The target is an EVE domain-containing protein from unclassified Candidatus Bathyarchaeota.

Target sequence: MIPEYECPKCGEKFTDEQYKESRFCSECGTLLRKCRPPRYWIFQFNPRKYRWFDWIKENEGKTEQWLTSQHSKEIHKGDKVVVWASGPKAGVYAIGEILTNPKRKPLNQEQKKYWNIKTDVFKFLSNKSVIVKYSKIITDNPLLKGECEQDPILSGMPVLKGIQATNIPIGKRYWDRILELLHGRVL

Starting binder sequence: QELLSEDDPDLEPEARELFRELKALARRGGTLAEARRVFARYHEDPLSDESVELMYDVAREAAAQ

Backbone model:
Amino acid sequence: MIPEYECPKCGEKFTDEQYKESRFCSECGTLLRKCRPPRYWIFQFNPRKYRWFDWIKENEGKTEQWLTSQHSKEIHKGDKVVVWASGPKAGVYAIGEILTNPKRKPLNQEQKKYWNIKTDVFKFLSNKSVIVKYSKIITDNPLLKGECEQDPILSGMPVLKGIQATNIPIGKRYWDRILELLHGRVL
Amino acid sequence: QELLSEDDPDLEPEARELFRELKALARRGGTLAEARRVFARYHEDPLSDESVELMYDVAREAAAQ
Repeated sequence: MIPEYECPKCGEKFTDEQYKESRFCSECGTLLRKCRPPRYWIFQFNPRKYRWFDWIKENEGKTEQWLTSQHSKEIHKGDKVVVWASGPKAGVYAIGEILTNPKRKPLNQEQKKYWNIKTDVFKFLSNKSVIVKYSKIITDNPLLKGECEQDPILSGMPVLKGIQATNIPIGKRYWDRILELLHGRVL
Repeated sequence: QELLSEDDPDLEPEARELFRELKALARRGGTLAEARRVFARYHEDPLSDESVELMYDVAREAAAQ
């Protein structure tokens, strides 16, 4: 059975049959809602602040905790993520899926060593965060900013204007185009 | 070490409000116990003593400016 309902708090999904038995999440008691289509996000990092390239190399196959510094009420489990590095080699380096709704939790100790300042730890303790699972990691052949600027669809992405936010909403058309370009890449 | 600013783009509105409250508490000379009560309005689960101290230290350093 395909789940048709979800918990807006914890992200658990439920079938029609389960919903008919109880309109409340069995995990946390929150009123269930109809599942909605996924939204699409750029999650951006600054390589000078966060050693993501070292983290991804050393932690292949593991999930990663990301701040939801913006849009924490709109980001939810099942949404899609494009990882964007800022700086001289700006571009797309991975894609993945959000596994959890935003929740306040301490920074994962295995990730903590890739952040080196106390104020970043404060942000994890005070903001909500999500867990991301990567489906493609393209660090060996990234989709660079210059290529995005030349693409007739991707040239419209707001991230190309140097937005300084961790979580940037994008339209489905940009996600679809990124997938097309990644499918054509030899990885 | 860099000071945290209220205008930091990676502070969501609730986190910014928490930071503002902690700075105000720090300016009044509030205790860690008082800081823990502030955190209780934002967190469902209690924070460890280490986390409370770290977060209040960040606020105290920012408030000293």

All the structures and binding outcomes here come from computation, and none has been measured.

The first mutant changes binder aspartate 10 to tyrosine and histidine 43 to aspartate. In the starting design, our initial reference, Asp10 hydrogen-bonds to the target's Ser69, Thr166 and Asn127 from a loop. His43, in another loop, rests against target Arg104 and bonds to the backbone of Leu125.

The computed result for the pair is weaker binding. Tyr10 reaches target Gln164 and Ala165 but gives up the hydrogen bonds to Ser69 and Thr166, while Asp43 only grazes Arg104 and loses the Leu125 bond. Either loss could be responsible.

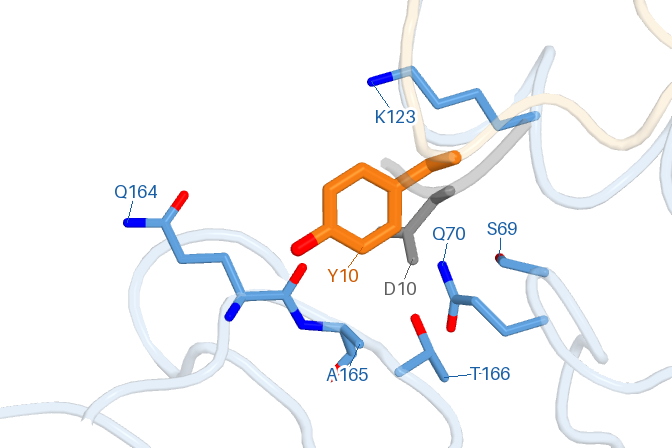
Aspartate 10 to tyrosine near target Ser69, Gln164, Ala165 and Thr166, with the old side chain gray, the new one orange and target residues blue. Only one of the repeated predictions is pictured each time, with dashes for its possible hydrogen bonds; the description keeps to bonds found in a majority of the models.

Next, binder aspartate 8 goes to methionine. This loop residue forms a salt bridge with the target's Lys123.

If I had to sum up the prediction in a word, it'd be worse, and by a lot. The mutant has no reliable docked arrangement. Methionine cannot pair with a positive charge, so I infer that the salt bridge helps hold this loop on the target.

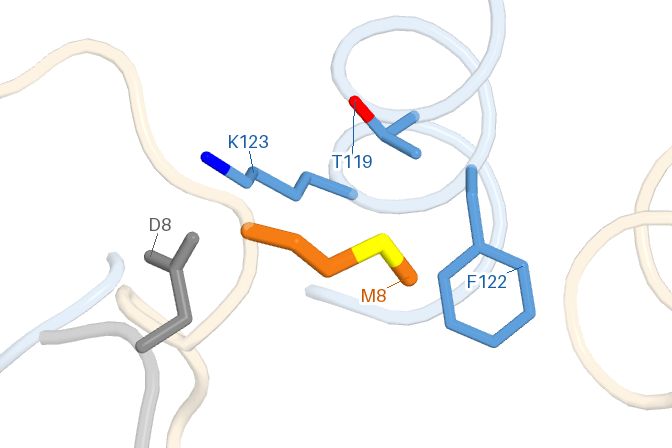
Aspartate 8 to methionine, laid onto the earlier design's pose, with target Thr119, Phe122 and Lys123.

Another mutant combines binder glutamate 2 to lysine with proline 9 to threonine. Glu2 just brushes the target's Ile117 and Thr119, and the backbone of Pro9 hydrogen-bonds to target Gln70.

This one should bind far less avidly than the reference, and its placement is uncertain. Losing proline may loosen the loop, and an added lysine may be unwelcome on a lysine-rich surface, but the two effects can't be separated.

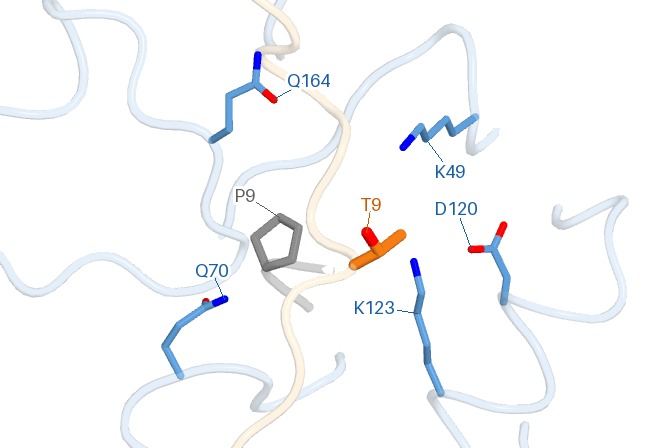
Proline 9 to threonine, laid onto the earlier design's pose, with target Gln70, Lys123 and Gln164.

Now take binder glutamate 12 to serine and glutamate 44 to aspartate, both in loops. Glu12 makes a salt bridge with target Arg104 and hydrogen bonds with Ser72, Asn127 and the Lys128 backbone. Glu44 pairs with target Lys9.

Here the computation gives much tighter binding, and the mutant becomes the reference. Ser12 sits against target Ser69 and bonds to Asn127 through both backbone and side chain, while Asp44 has no lasting contact. Nearby, binder Pro9 trades its Gln70 bond for contact with target Ala165, and Asp10 gains target Leu67 and the Thr166 backbone.

The gain comes despite lost salt bridges at binder positions 12, 14 and 44. My guess is that a small residue at 12 lets the loop seat better, though neither replacement is tested alone.

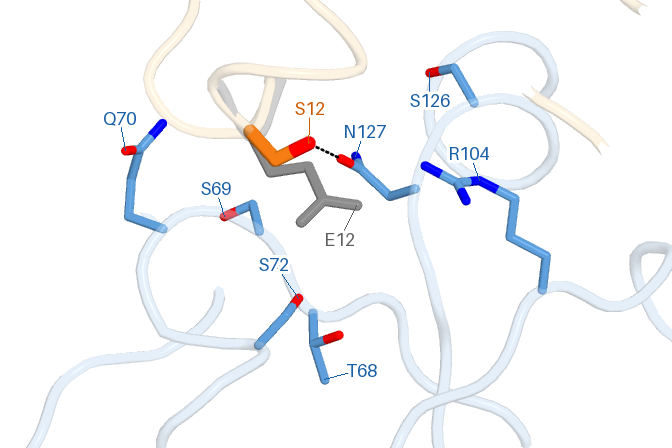
Glutamate 12 to serine, with target Ser69, Ser72, Arg104 and Asn127.

With both replacements carried forward, binder alanine 15 goes to leucine. Ala15 belongs to the first helix and lies against the target's Ser126.

In a word, the forecast is worse, and heavily so. No dependable complex emerges. Alanine's methyl group already reaches the target, so there is probably no room for leucine.

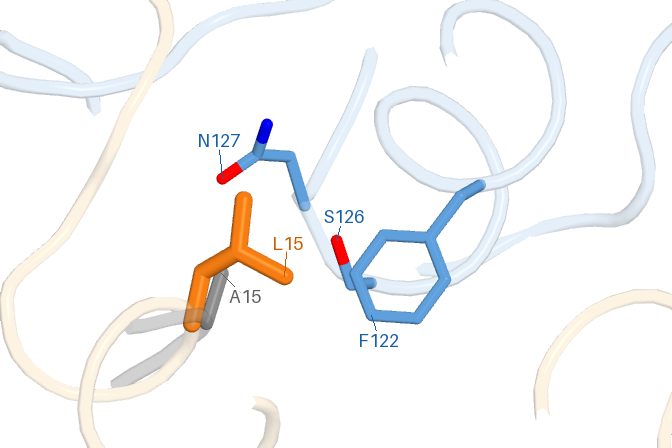
Alanine 15 to leucine, laid onto the earlier design's pose, with target Phe122, Ser126 and Asn127.

One residue along that helix, binder arginine 16 becomes lysine. The arginine makes only glancing contact with target Gln70.

The Lys16 mutant should bind about as well as the reference, which stays unchanged. Lysine skims Gln70 in the same way, as you might expect when one long, positive side chain replaces another at the edge of an interface.

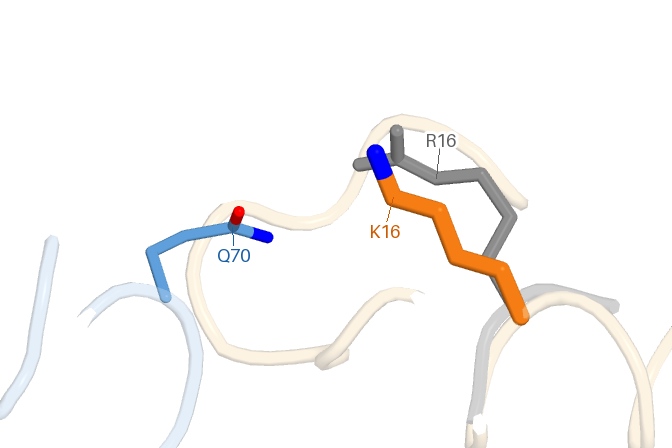
Arginine 16 to lysine, with target Gln70.

In the binder's third helix, serine 51 goes to aspartate. In the reference, this serine hardly reaches the target's Leu125.

The calculation points to tighter binding, and this mutant takes over as the reference. Asp51 forms a salt bridge with target Lys112 and settles against Leu125, while binder Asp10 picks up a hydrogen bond to target Ser69. The likely benefit is that an underused position now offers a negative charge to a nearby lysine.

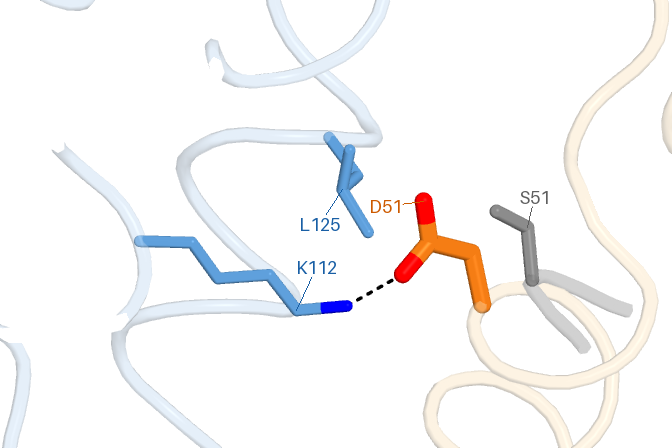
Serine 51 to aspartate, with target Lys112 and Leu125.

Keeping Asp51, the next mutant changes binder aspartate 8 to methionine and aspartate 10 to methionine. Asp8 pairs with target Lys123. Asp10 touches target Leu67 and Ala165 and hydrogen-bonds to Ser69, Asn127 and Thr166.

My one-word summary of the prediction is worse, by a wide margin. The binder finds no convincing position on the target. Methionine can reproduce neither the salt bridge nor the side-chain hydrogen bonds, but Met8 was already very damaging alone, so we learn little about position 10.

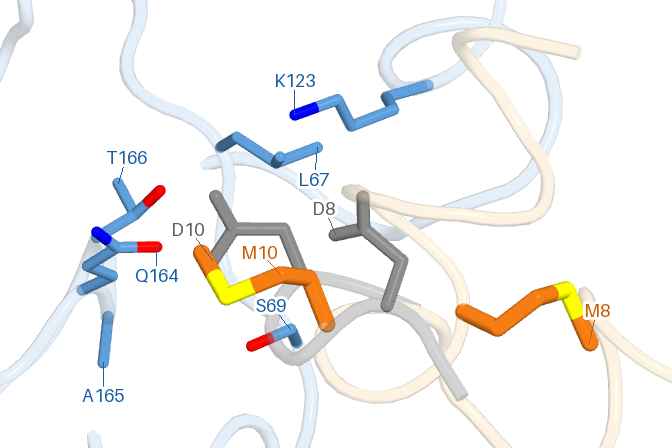
Aspartate 8 to methionine and aspartate 10 to methionine, with target Leu67, Ser69, Lys123 and Thr166.

Near the binder's N-terminus, glutamate 2 goes to tryptophan and leucine 4 to phenylalanine. Glu2 lightly touches target Lys49 and Thr119, whereas Leu4 nestles against target Thr119, Phe122 and Lys123.

This mutant is expected to bind much less avidly than the reference, and there is no trustworthy docking to inspect. A rigid ring may not fit where leucine does, although the large tryptophan or the lost negative charge could also matter.

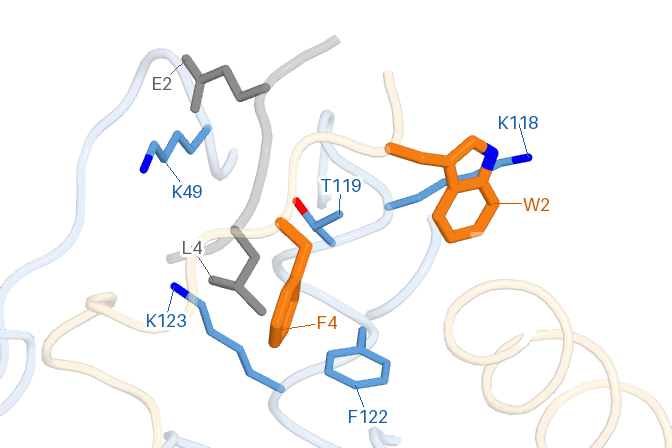
Glutamate 2 to tryptophan and leucine 4 to phenylalanine, with target Lys49, Thr119, Phe122 and Lys123.

Then comes binder aspartate 8 to tyrosine with leucine 54 to lysine. Asp8 supplies the salt bridge to target Lys123, and Leu54, on the third helix, leans on target Lys118 and Val121.

Computed binding is far weaker, without a credible bound structure. Tyrosine removes the charge at position 8, just as methionine does, which may be enough. Lys54 would also put a positive charge beside target Lys118 in place of a hydrophobic contact.

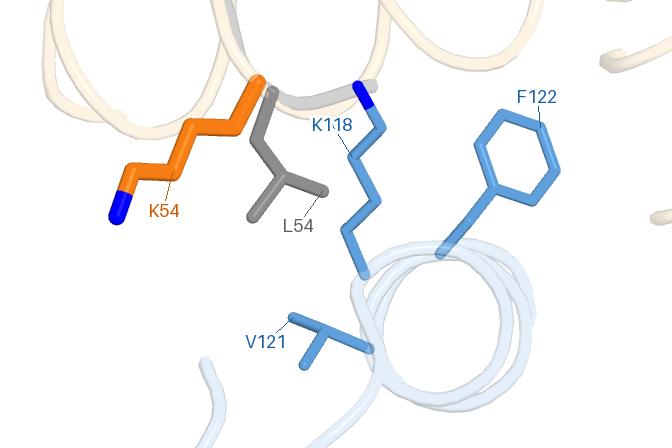
Leucine 54 to lysine, laid onto the earlier design's pose, with target Lys118, Val121 and Phe122.

Binder serine 12 to arginine is paired with alanine 15 to serine. Ser12 touches target Ser69 and bonds to Asn127, and Ala15 contacts target Ser126.

The word for this prediction is worse, and markedly so. Arg12 bonds to the Ser69 backbone but loses Asn127 and brings its positive charge close to target Lys73. Binder Pro9 also loses its contacts with target Ser69, Gln164 and Ala165. Ser15 adds hydrogen bonds to Ser126 and Asn127, so I suspect the arginine more, though this pair can't establish that.

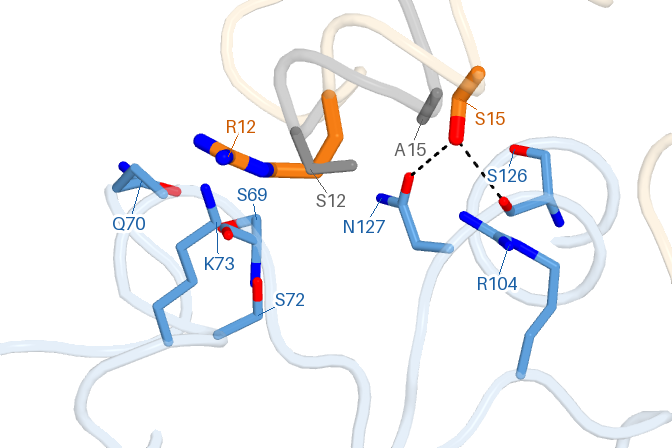
Serine 12 to arginine and alanine 15 to serine, with target Ser69, Lys73, Ser126 and Asn127.

Binder serine 12 to methionine is a single replacement at that same spot, where the serine meets target Ser69 and Asn127.

The Met12 mutant should hold the target far less tightly than the reference does. Methionine lies against target Ser69 and Gln70 with no bonds to Asn127, and binder Pro9 loses the same contacts as with arginine. A restored salt bridge from binder Glu14 to target Arg104 doesn't compensate. Glutamate, arginine and methionine differ in charge but are all long, which suggests that size is the shared problem.

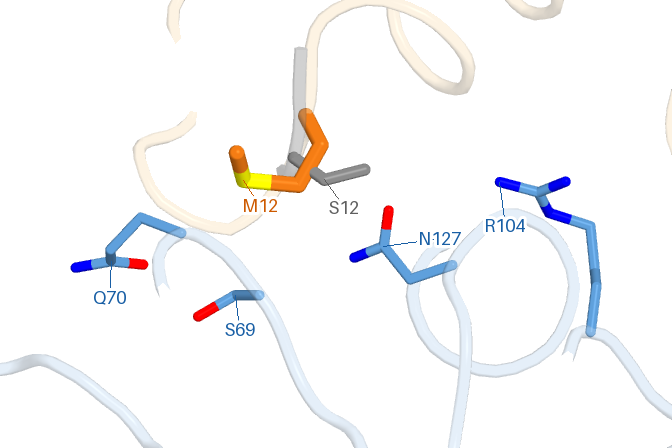
Serine 12 to methionine, with target Ser69, Gln70, Arg104 and Asn127.

The next pair is binder aspartate 10 to methionine and valine 58 to serine. Asp10 holds its hydrogen-bond network around target Ser69 and Thr166. Val58, on the third helix, fits against target Lys118, Thr119 and Phe122.

For these two, the computation indicates much weaker binding and no settled placement. A polar site gets a greasy residue and a largely hydrophobic site gets a polar one, so either could be the cause.

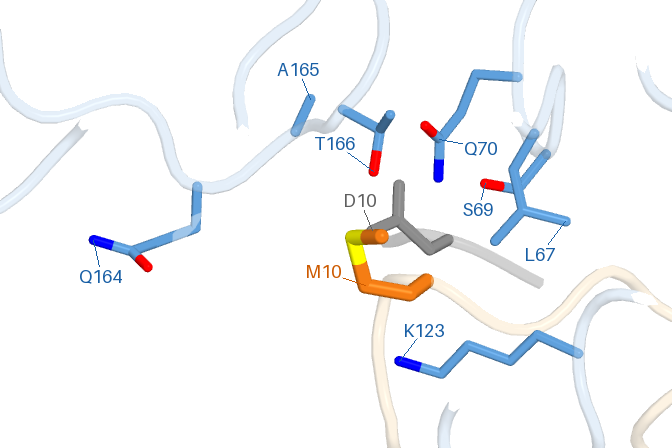
Aspartate 10 to methionine, with target Leu67, Ser69, Ala165 and Thr166.

Binder valine 58 to glutamine changes only the residue facing target Lys118, Thr119 and Phe122.

Boiled down to a word, the modelled outcome is worse, and substantially so. Gln58 keeps only Phe122. Binder Leu54 loses target Lys118, and even the distant Asp10 loses its bond to target Ser69. A longer, polar side chain seems unable to fill this space as compactly as valine.

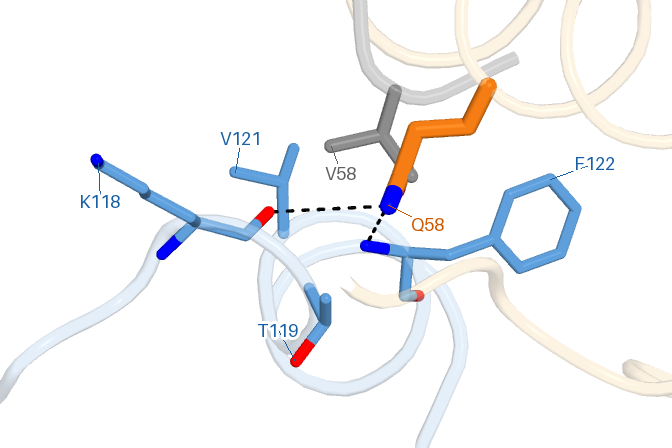
Valine 58 to glutamine, with target Lys118, Thr119, Val121 and Phe122.

Binder proline 9 to valine comes together with valine 58 to leucine. Pro9 bonds through its backbone to target Ser69 and touches Gln164 and Ala165, while Val58 contacts target Lys118, Thr119 and Phe122.

This mutant should bind far less avidly than the reference. Val9 retains only Ala165. Leu58 keeps Thr119 and Phe122 but not Lys118, and binder Leu54 comes away from target Lys118 and Val121. That resembles the glutamine result and hints that even a hydrophobic residue can be too long at 58, although losing the proline may contribute as well.

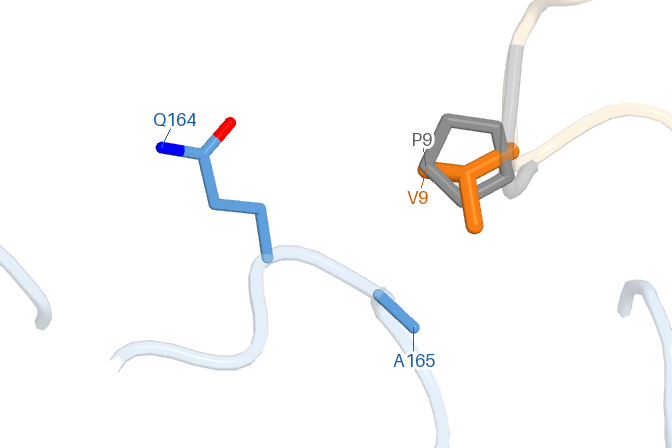
Proline 9 to valine, with target Gln164 and Ala165.

The best design overall carries glutamate 12 to serine, glutamate 44 to aspartate and serine 51 to aspartate. It has a confidently modelled interface and is predicted to bind much more tightly than the start.

Final binder sequence: QELLSEDDPDLSPEARELFRELKALARRGGTLAEARRVFARYHDDPLSDEDVELMYDVAREAAAQ

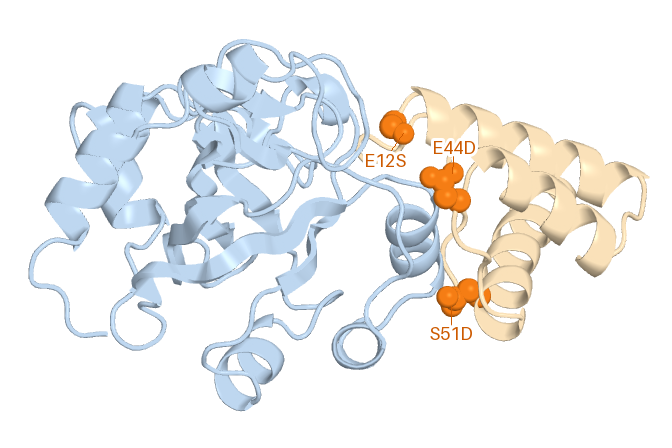
The whole final complex, with the target pale blue, the binder pale orange and the side chains that differ from the start as orange spheres.

For this target, the predictions favor a close-fitting hydrophobic patch bordered by acidic residues. Binder Leu4, Phe19, Leu22, Met55 and Val58 gather around target Phe122, with Leu54 on target Val121. Binder Asp8, Asp51 and Glu61 meet target Lys123, Lys112 and Lys118, respectively. Single replacements support valine at 58 and aspartate at 8 and 51, while the rest of this picture comes from modelled contacts or paired changes.

The predictions also favor a compact binder loop along target Ser69, Asn127 and Gln164 to Thr166, with proline at 9, a hydrogen-bonding aspartate at 10 and a small serine at 12, followed by alanine at 15. They argue against long side chains at 12, 15 or 58 and against removing the charge at 8, and more tentatively against positive charges beside the target's lysines. An extra salt bridge seems worthwhile only if it leaves that close fit intact.